# Shaping a minibinder for a BfiI-type DNA-binding protein

The target is a protein from Gammaproteobacteria that contains a DNA-binding domain of the kind found in the metal-independent restriction enzyme BfiI. The site combines loops, strands and a bit of helix, with many charges of both signs.

Target sequence, possibly a single domain: MYNQQLSTLIVSLVDTDTNRIMANPGEDAGKGSQYIWLSKDTLDFFPPLDQKNDREKVAEYTLINLNYVDLNEIREERVTYEADNNMDVRLGTGRLRYRKIAQPGDLACITRTGVKEYQLRIIQQGSASYDLLKAKATTSIGHKGKKFGFLDNETFFQII

Starting minibinder, 63 residues: METFENFVARKLKTEEKRIAAFDFLDDFAKKELDVDFEYDDSKPEIYGYTFEELYNLFLESLK

Predicted structure:
């Protein structure tokens, strides 16, 4: 009932989302976790943030099962709200590190299929579905052209 | 002092092994330490583990 948003979040990717994905192992292009940066306006799409980080970083998070469709892998990932200076939501996407499957301008499509069940697809520029999906990402995040939007799952699966 | 990057380059000679080691560290940090994986090249350790200790844990995970 309270988990009824079976829809797909479509977000355009920028450099900070993809620099670790495009990096070479051992040539650290940026230290830290691989994640996709999201607006706090996406919090209701995810389960309630019912867990807390360690004492040195007071950040709320929840755990989801993320199916990396492009990699045929399912992993438990964090969705974290960083309430400090950035006030952003971060979706952990650690399995994308070094896989070179997403670059700036590509889309991440995050499909909710259950309470804590999500799928991740990268839709690359030039693919058959790219233009239609990009057109659904109409809400801006910041100045750099990063945008997001939502689409019902039935329509999303007709497009991909 | 050897950086984590130089340790990885010395111990893990193939791209496949390096990717697997970073996947392991991401999982280990999340599951065992309840943190997101990060590191700081100014320190000879990550979350209180030496690089050799983490490497040995990675090797054990392959068995």
């Amino acid at each position: 009932m309270y988990n009824q948003q079976l829809s797909t979040l479509i977000v355009s990717l920028v450099d900070t989302d993809t620099n670790r994905i495009m990096a070479n192992p051992g040539e650290d292009a940026g230290k830290g976790s691989q994640y996709i940066w999201l607006s706090k306006d996406t919090l209701d799409f995810f389960p309630p943030l019912d867990q807390k980080n360690d004492r040195e970083k007071v950040a709320e998070y929840t755990l989801i099962n993320l199916n990396y469709v492009d990699l045929n892998e399912i992993r438990e990932e964090r969705v974290t709200y960083e309430a400090d200076n950035n006030m952003d939501v971060r979706l952990g996407t650690g399995r994308l590190r070094y896989r070179k499957i997403a670059q700036p301008g590509d889309l991440a499509c995050i499909t909710r299929t259950g309470v804590k069940e999500y799928q991740l697809r990268i839709i690359q520029q030039g693919s058959a579905s790219y233009d239609l999906l990009k057109a659904k990402a109409t809400t801006s995040i910041g100045h750099k052209g990063k945008k997001f939007g939502f689409l019902d799952n039935e329509t999303f699966f007709q497009i991909i | 002092m050897e950086t984590f990057e130089n340790f990885v380059a010395r111990k893990l000679k193939t791209e496949e092994k390096r990717i697997a080691a970073f996947d392991f560290l991401d999982d280990f940090a999340k599951k065992e330490l309840d943190v997101d994986f990060e590191y700081d090249d100014s320190k000879p350790e990550i979350y209180g583990y030496t690089f050799e200790e983490l490497y040995n844990l990675f090797l054990e995970s392959l068995k």

Initially, the binder's second helix rests on target P25 and Y98 and forms salt bridges with target E77, R95 and R99. The loop that follows runs past target R78, S33 and K31.

All structures and binding changes here are computed, not measured. Each trial makes replacements in the template, the best binder so far, and is compared with it.

## The second helix, its loop and the neighbouring first helix

Trial 1. What do D26E and F37W do to complex formation?

Result: It is predicted to be disfavoured. In the template, binder D26 sits near the like-charged target E77, and binder F37 hydrogen-bonds through its backbone to target S33. The variant cannot be placed reliably, so the cause is unclear.

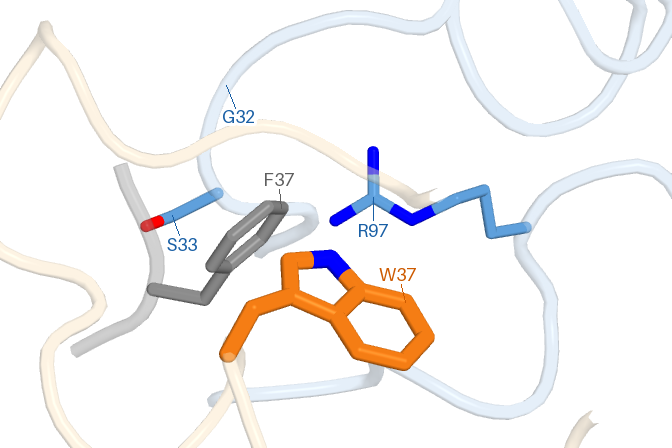
F37W beside target G32, S33 and R97, with the old side chain gray, the new one orange and target residues blue. Here and below, any dashes link polar atoms that lie close in one sampled model; some don't hold up in repeat predictions, and the text doesn't count them.

Trial 2. Would E5D, D41N and Y47H make the binder hold on more firmly?

Result: Yes, far more firmly in the model, and this becomes the template. Binder D5, in the first helix, settles against target G26 and E27, though near the acidic D28. In the loop, N41 trades a salt bridge with target K31 for a hydrogen bond to target D28, while binder H47 hydrogen-bonds to target E56. A neutral amide may suit that acidic neighbour, but no replacement can be credited alone.

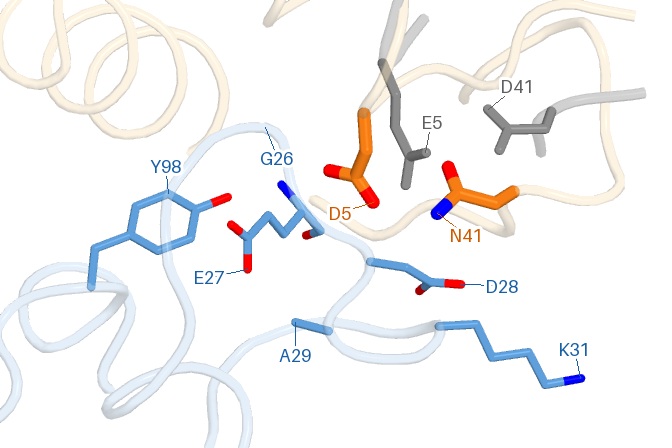
E5D and D41N with target G26, E27, D28 and K31.

Trial 3. Do F22Y and V35E tighten or loosen the complex?

Result: They loosen the modelled complex. On the second helix, Y22 keeps target Y98 but exchanges target R97 for P25. Loop residue E35 gains a salt bridge to target R55, while binder L33 and D34 lose contacts. The new charge pair may come at its neighbours' expense.

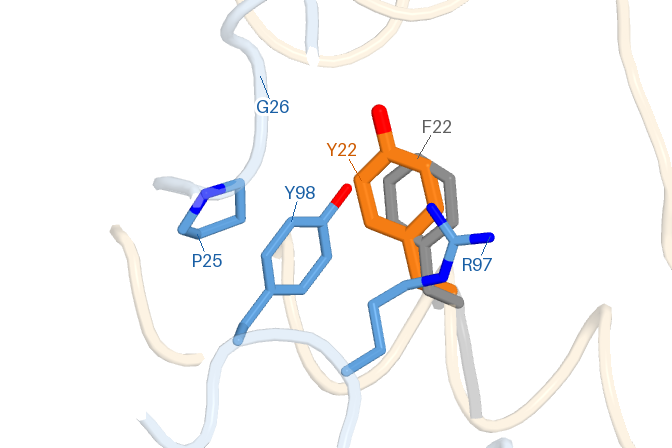
F22Y with target P25, R97 and Y98.

Trial 4. What is the verdict on D5N and K30E: tighter, looser or the same?

Result: Predicted to be far looser, with no dependable placement. Binder D5 had rested on target G26 and E27, while the second helix's K30 engaged target E76, E77 and R78. Reversing that lysine's charge plausibly repels target E77, though D5N may also contribute.

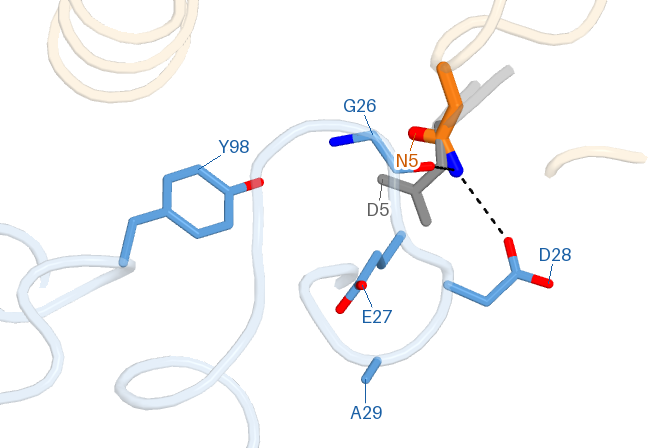
D5N with target G26, E27 and D28.

## Away from the contact surface

Trial 5. Does the A21F, S42K variant hold on as well as before?

Result: Yes, and it is predicted to do better, so both replacements carry forward. Neither helix position 21 nor loop position 42 touches the target consistently, before or after. The effect may be indirect: binder F22 gains contact with target P25, and binder D26 forms a salt bridge with target R95.

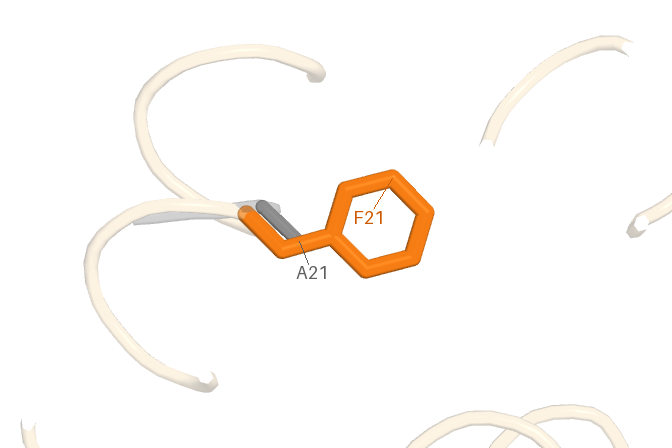
A21F, with no target residue close enough to draw.

Trial 6. How does K13S affect complex formation?

Result: It is predicted to be strongly disfavoured. Neither side chain at this loop position makes lasting target contact, yet both interactions just gained disappear. The lysine may help position the second helix.

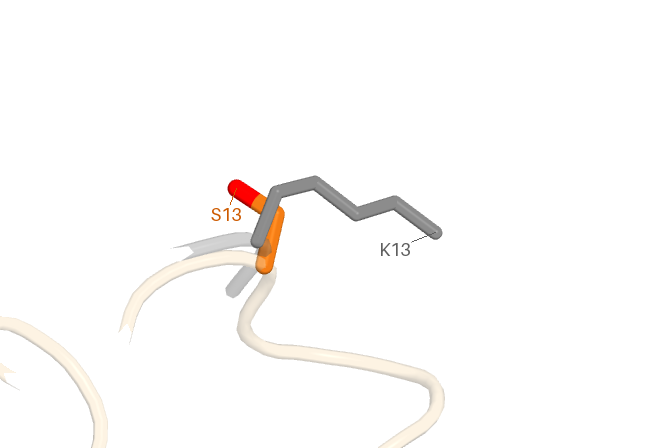
K13S, with no target residue within drawing range.

## Across the helices and loop

Trial 7. With D26E, L33F and Y39F, would the binder grip more firmly?

Result: No, the predicted grip is much weaker. Binder E26 keeps the salt bridge to target R95, and binder F33 lies against target R55, its backbone hydrogen bond shifting from there to target N53. Binder F39 touches target G30 and K31 but loses the backbone hydrogen bond to target G32. A displaced loop may be responsible.

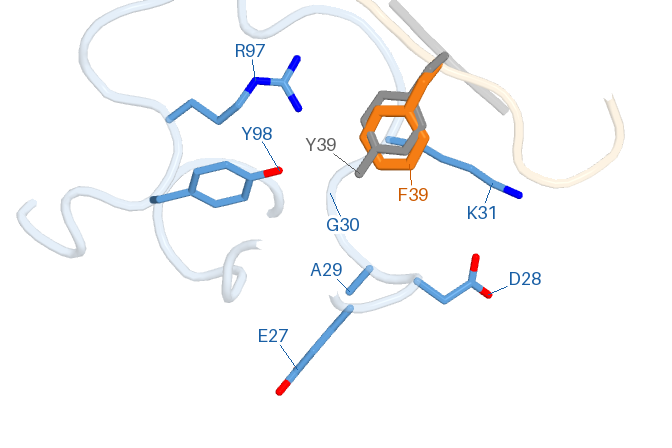
Y39F with target G30, K31 and R97.

Trial 8. Do D5E and D26N tighten the complex or loosen it?

Result: The modelled complex loosens greatly, and its geometry is uncertain. Binder D5 had touched target G26, and binder D26 had paired with target R95. Neutral asparagine cannot keep that salt bridge, although the longer side chain at position 5 could also matter.

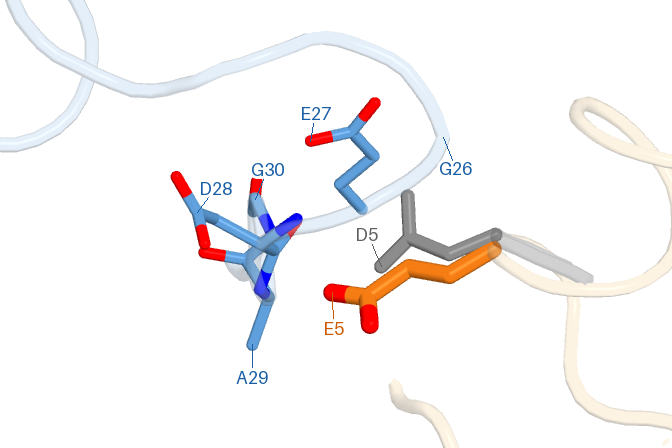
D5E overlaid on the template's pose, near target G26, E27 and D28.

Trial 9. Tighter, looser or the same with F37L, E38D and D40A?

Result: Much looser, by prediction. Binder residue 37 leaves target R97 and hydrogen-bonds through its backbone to target S33. The shorter D38 only grazes target G32, and A40 lets go of target K31. Trimming these loop side chains probably sacrifices useful packing.

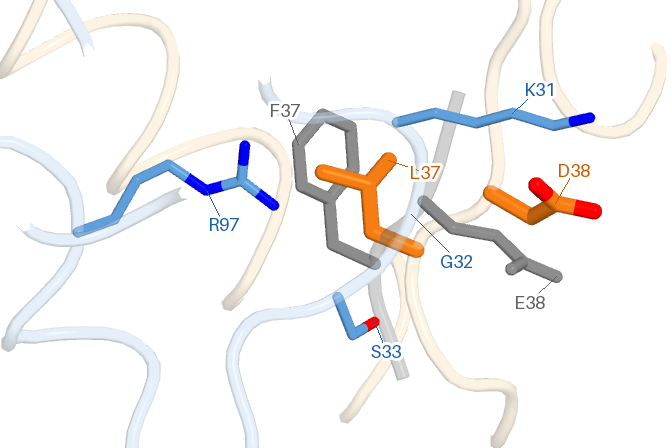
F37L and E38D with target K31, G32, S33 and R97.

Trial 10. What does F37Y alone do to complex formation?

Result: It is predicted to be disfavoured. Like leucine, tyrosine gives up target R97 and makes backbone hydrogen bonds to target S33. Binder R18, D26 and D34 also lose polar interactions. Phenylalanine's plain ring seems the better fit against the arginine.

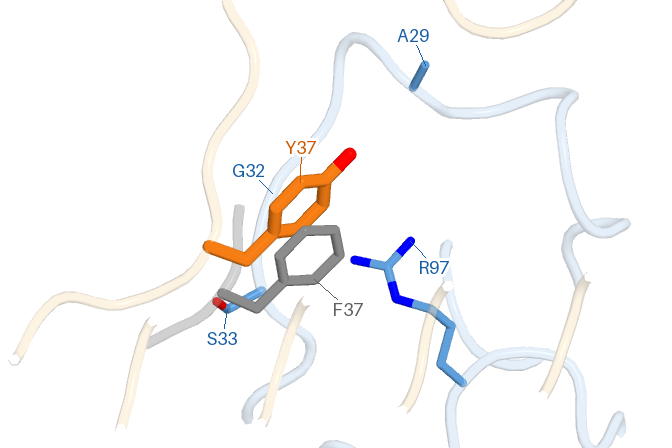
F37Y with target G32, S33 and R97.

Trial 11. Would V8T, E32D and L33W give a firmer hold?

Result: No, a far weaker one is predicted, without a trustworthy bound arrangement. Binder V8 had contacted target G26, while binder E32 and L33 ended the second helix beside target R55. Tryptophan may be too bulky there, but the contacts cannot settle this.

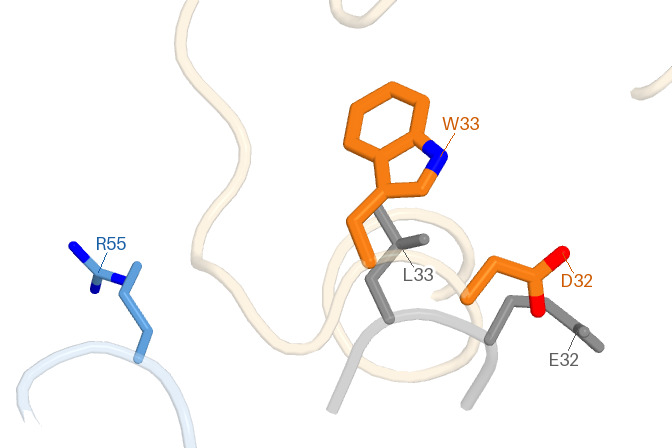
L33W and E32D beside target R55.

Trial 12. Does D40G tighten or loosen the complex?

Result: It greatly loosens the modelled complex. Binder D40 rests against target K31, which glycine hardly reaches, and hydrogen bonds to target P25 and R55 vanish elsewhere. Losing the side chain may both cost packing and make the loop too flexible.

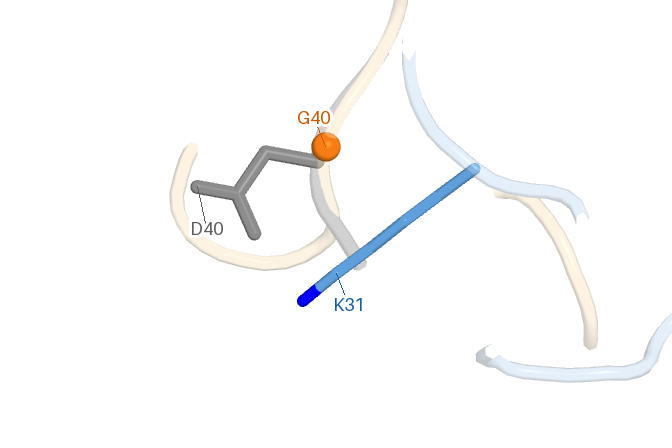
D40G beside target K31.

## The first helix

Trial 13. What is the verdict on A9V: tighter, looser or the same?

Result: Tighter in the prediction, making this the new template. Both side chains touch target G26, and binder R18 loses its hydrogen bond to target P25, so the contacts do not explain the gain. Valine's larger nonpolar surface may cover the glycine better.

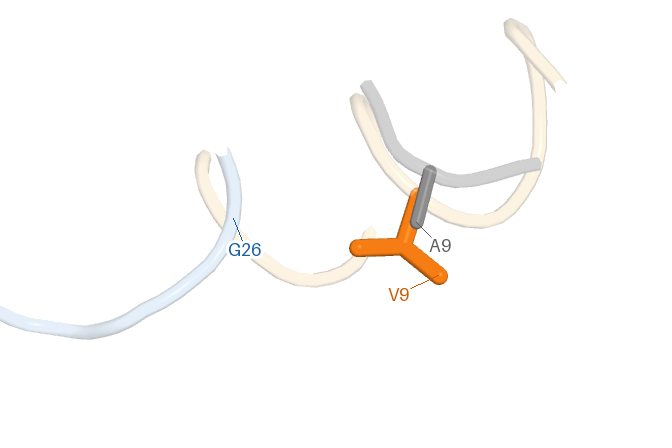
A9V beside target G26.

## Around the target's arginines

Trial 14. Does the L33Y, D36E, Y39K variant hold on as well as the template?

Result: No, it is predicted to hold far less well, and its position is unresolved. Binder L33 had only brushed target R55, but binder D36 paired with target R78, and binder Y39 shared a backbone hydrogen bond with target G32. Any of the replacements could unsettle this stretch.

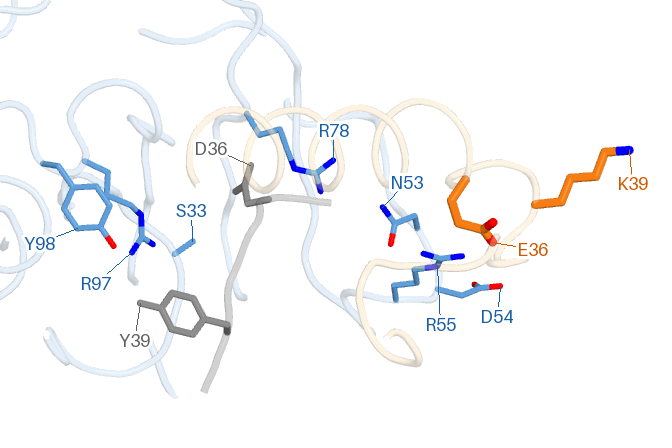
Y39K and D36E overlaid on the template's pose, with target S33, R55, R78 and R97.

Trial 15. How does D36Y affect complex formation?

Result: It is predicted to be strongly disfavoured. Tyrosine reaches target S33, T80 and G92 and hydrogen-bonds to the backbone of target R78. However, the salt bridge to that arginine goes, as does binder Y39's backbone bond to target G32. Broader contact apparently cannot make up for these losses.

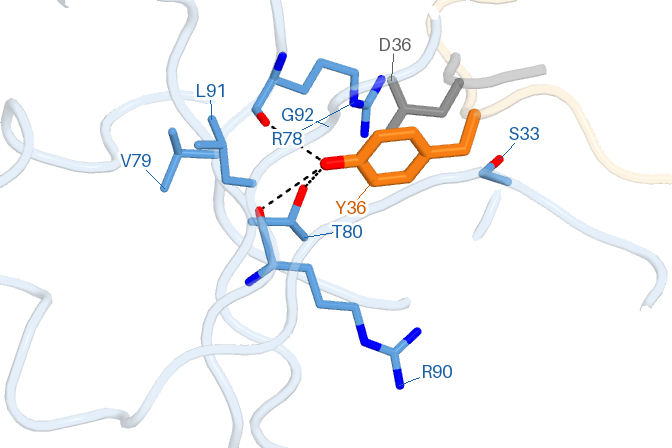
D36Y with target S33, R78, T80 and G92.

Trial 16. What does F22H do to complex formation?

Result: It is predicted to be disfavoured. Phenylalanine spans target P25, R97 and Y98, whereas histidine keeps only Y98, adding a hydrogen bond to it. Binder N41 also loses its bond to target D28. The smaller, more polar ring probably covers this patch less well.

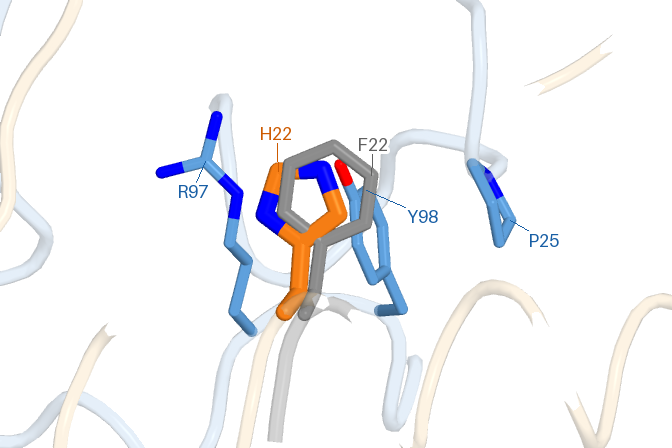
F22H with target P25, R97 and Y98.

## What this target wants

The best design comes from trial 13 and carries E5D, A9V, A21F, D41N, S42K and Y47H. It is predicted to bind far better than the start, with a confidently modelled interface.

Final sequence: METFDNFVVRKLKTEEKRIAFFDFLDDFAKKELDVDFEYDNKKPEIHGYTFEELYNLFLESLK

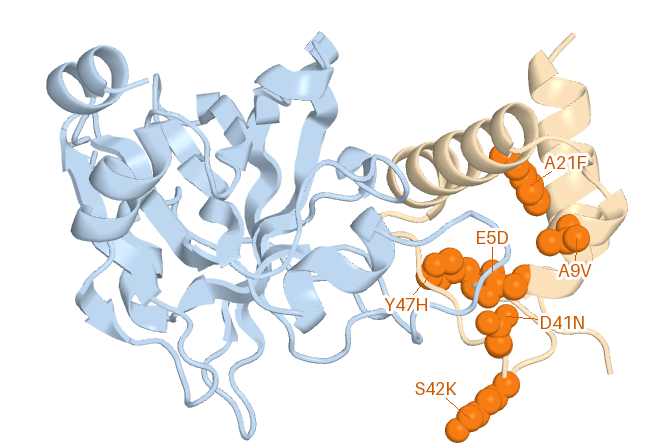
The final complex, with the target pale blue, the binder pale orange and side chains that differ from the start as orange spheres.

On the binder's second helix, the predictions favour nonpolar I19 and F22 against target P25 and Y98. The best model also pairs acidic D23 and D27 with target R95, and basic K30 with target E77. Of these binder positions, only 22 is tested alone. On the first helix, valine is preferred to alanine at position 9, facing target G26.

In the binder's loop, the favoured arrangement has aspartates at 34 and 36 for target R78, phenylalanine at 37, Y39's backbone bonded to target G32, and D40 against target K31. Binder D5, N41 and H47 are supported only as a group, as are F21 and K42.

The predictions argue against tyrosine at binder positions 36 and 37, histidine at 22 and glycine at 40. Aromatics at 33 and charge reversal at 30 are also suspect, though tried only in combination. Even binder K13, which makes no steady contact with the target, appears worth keeping.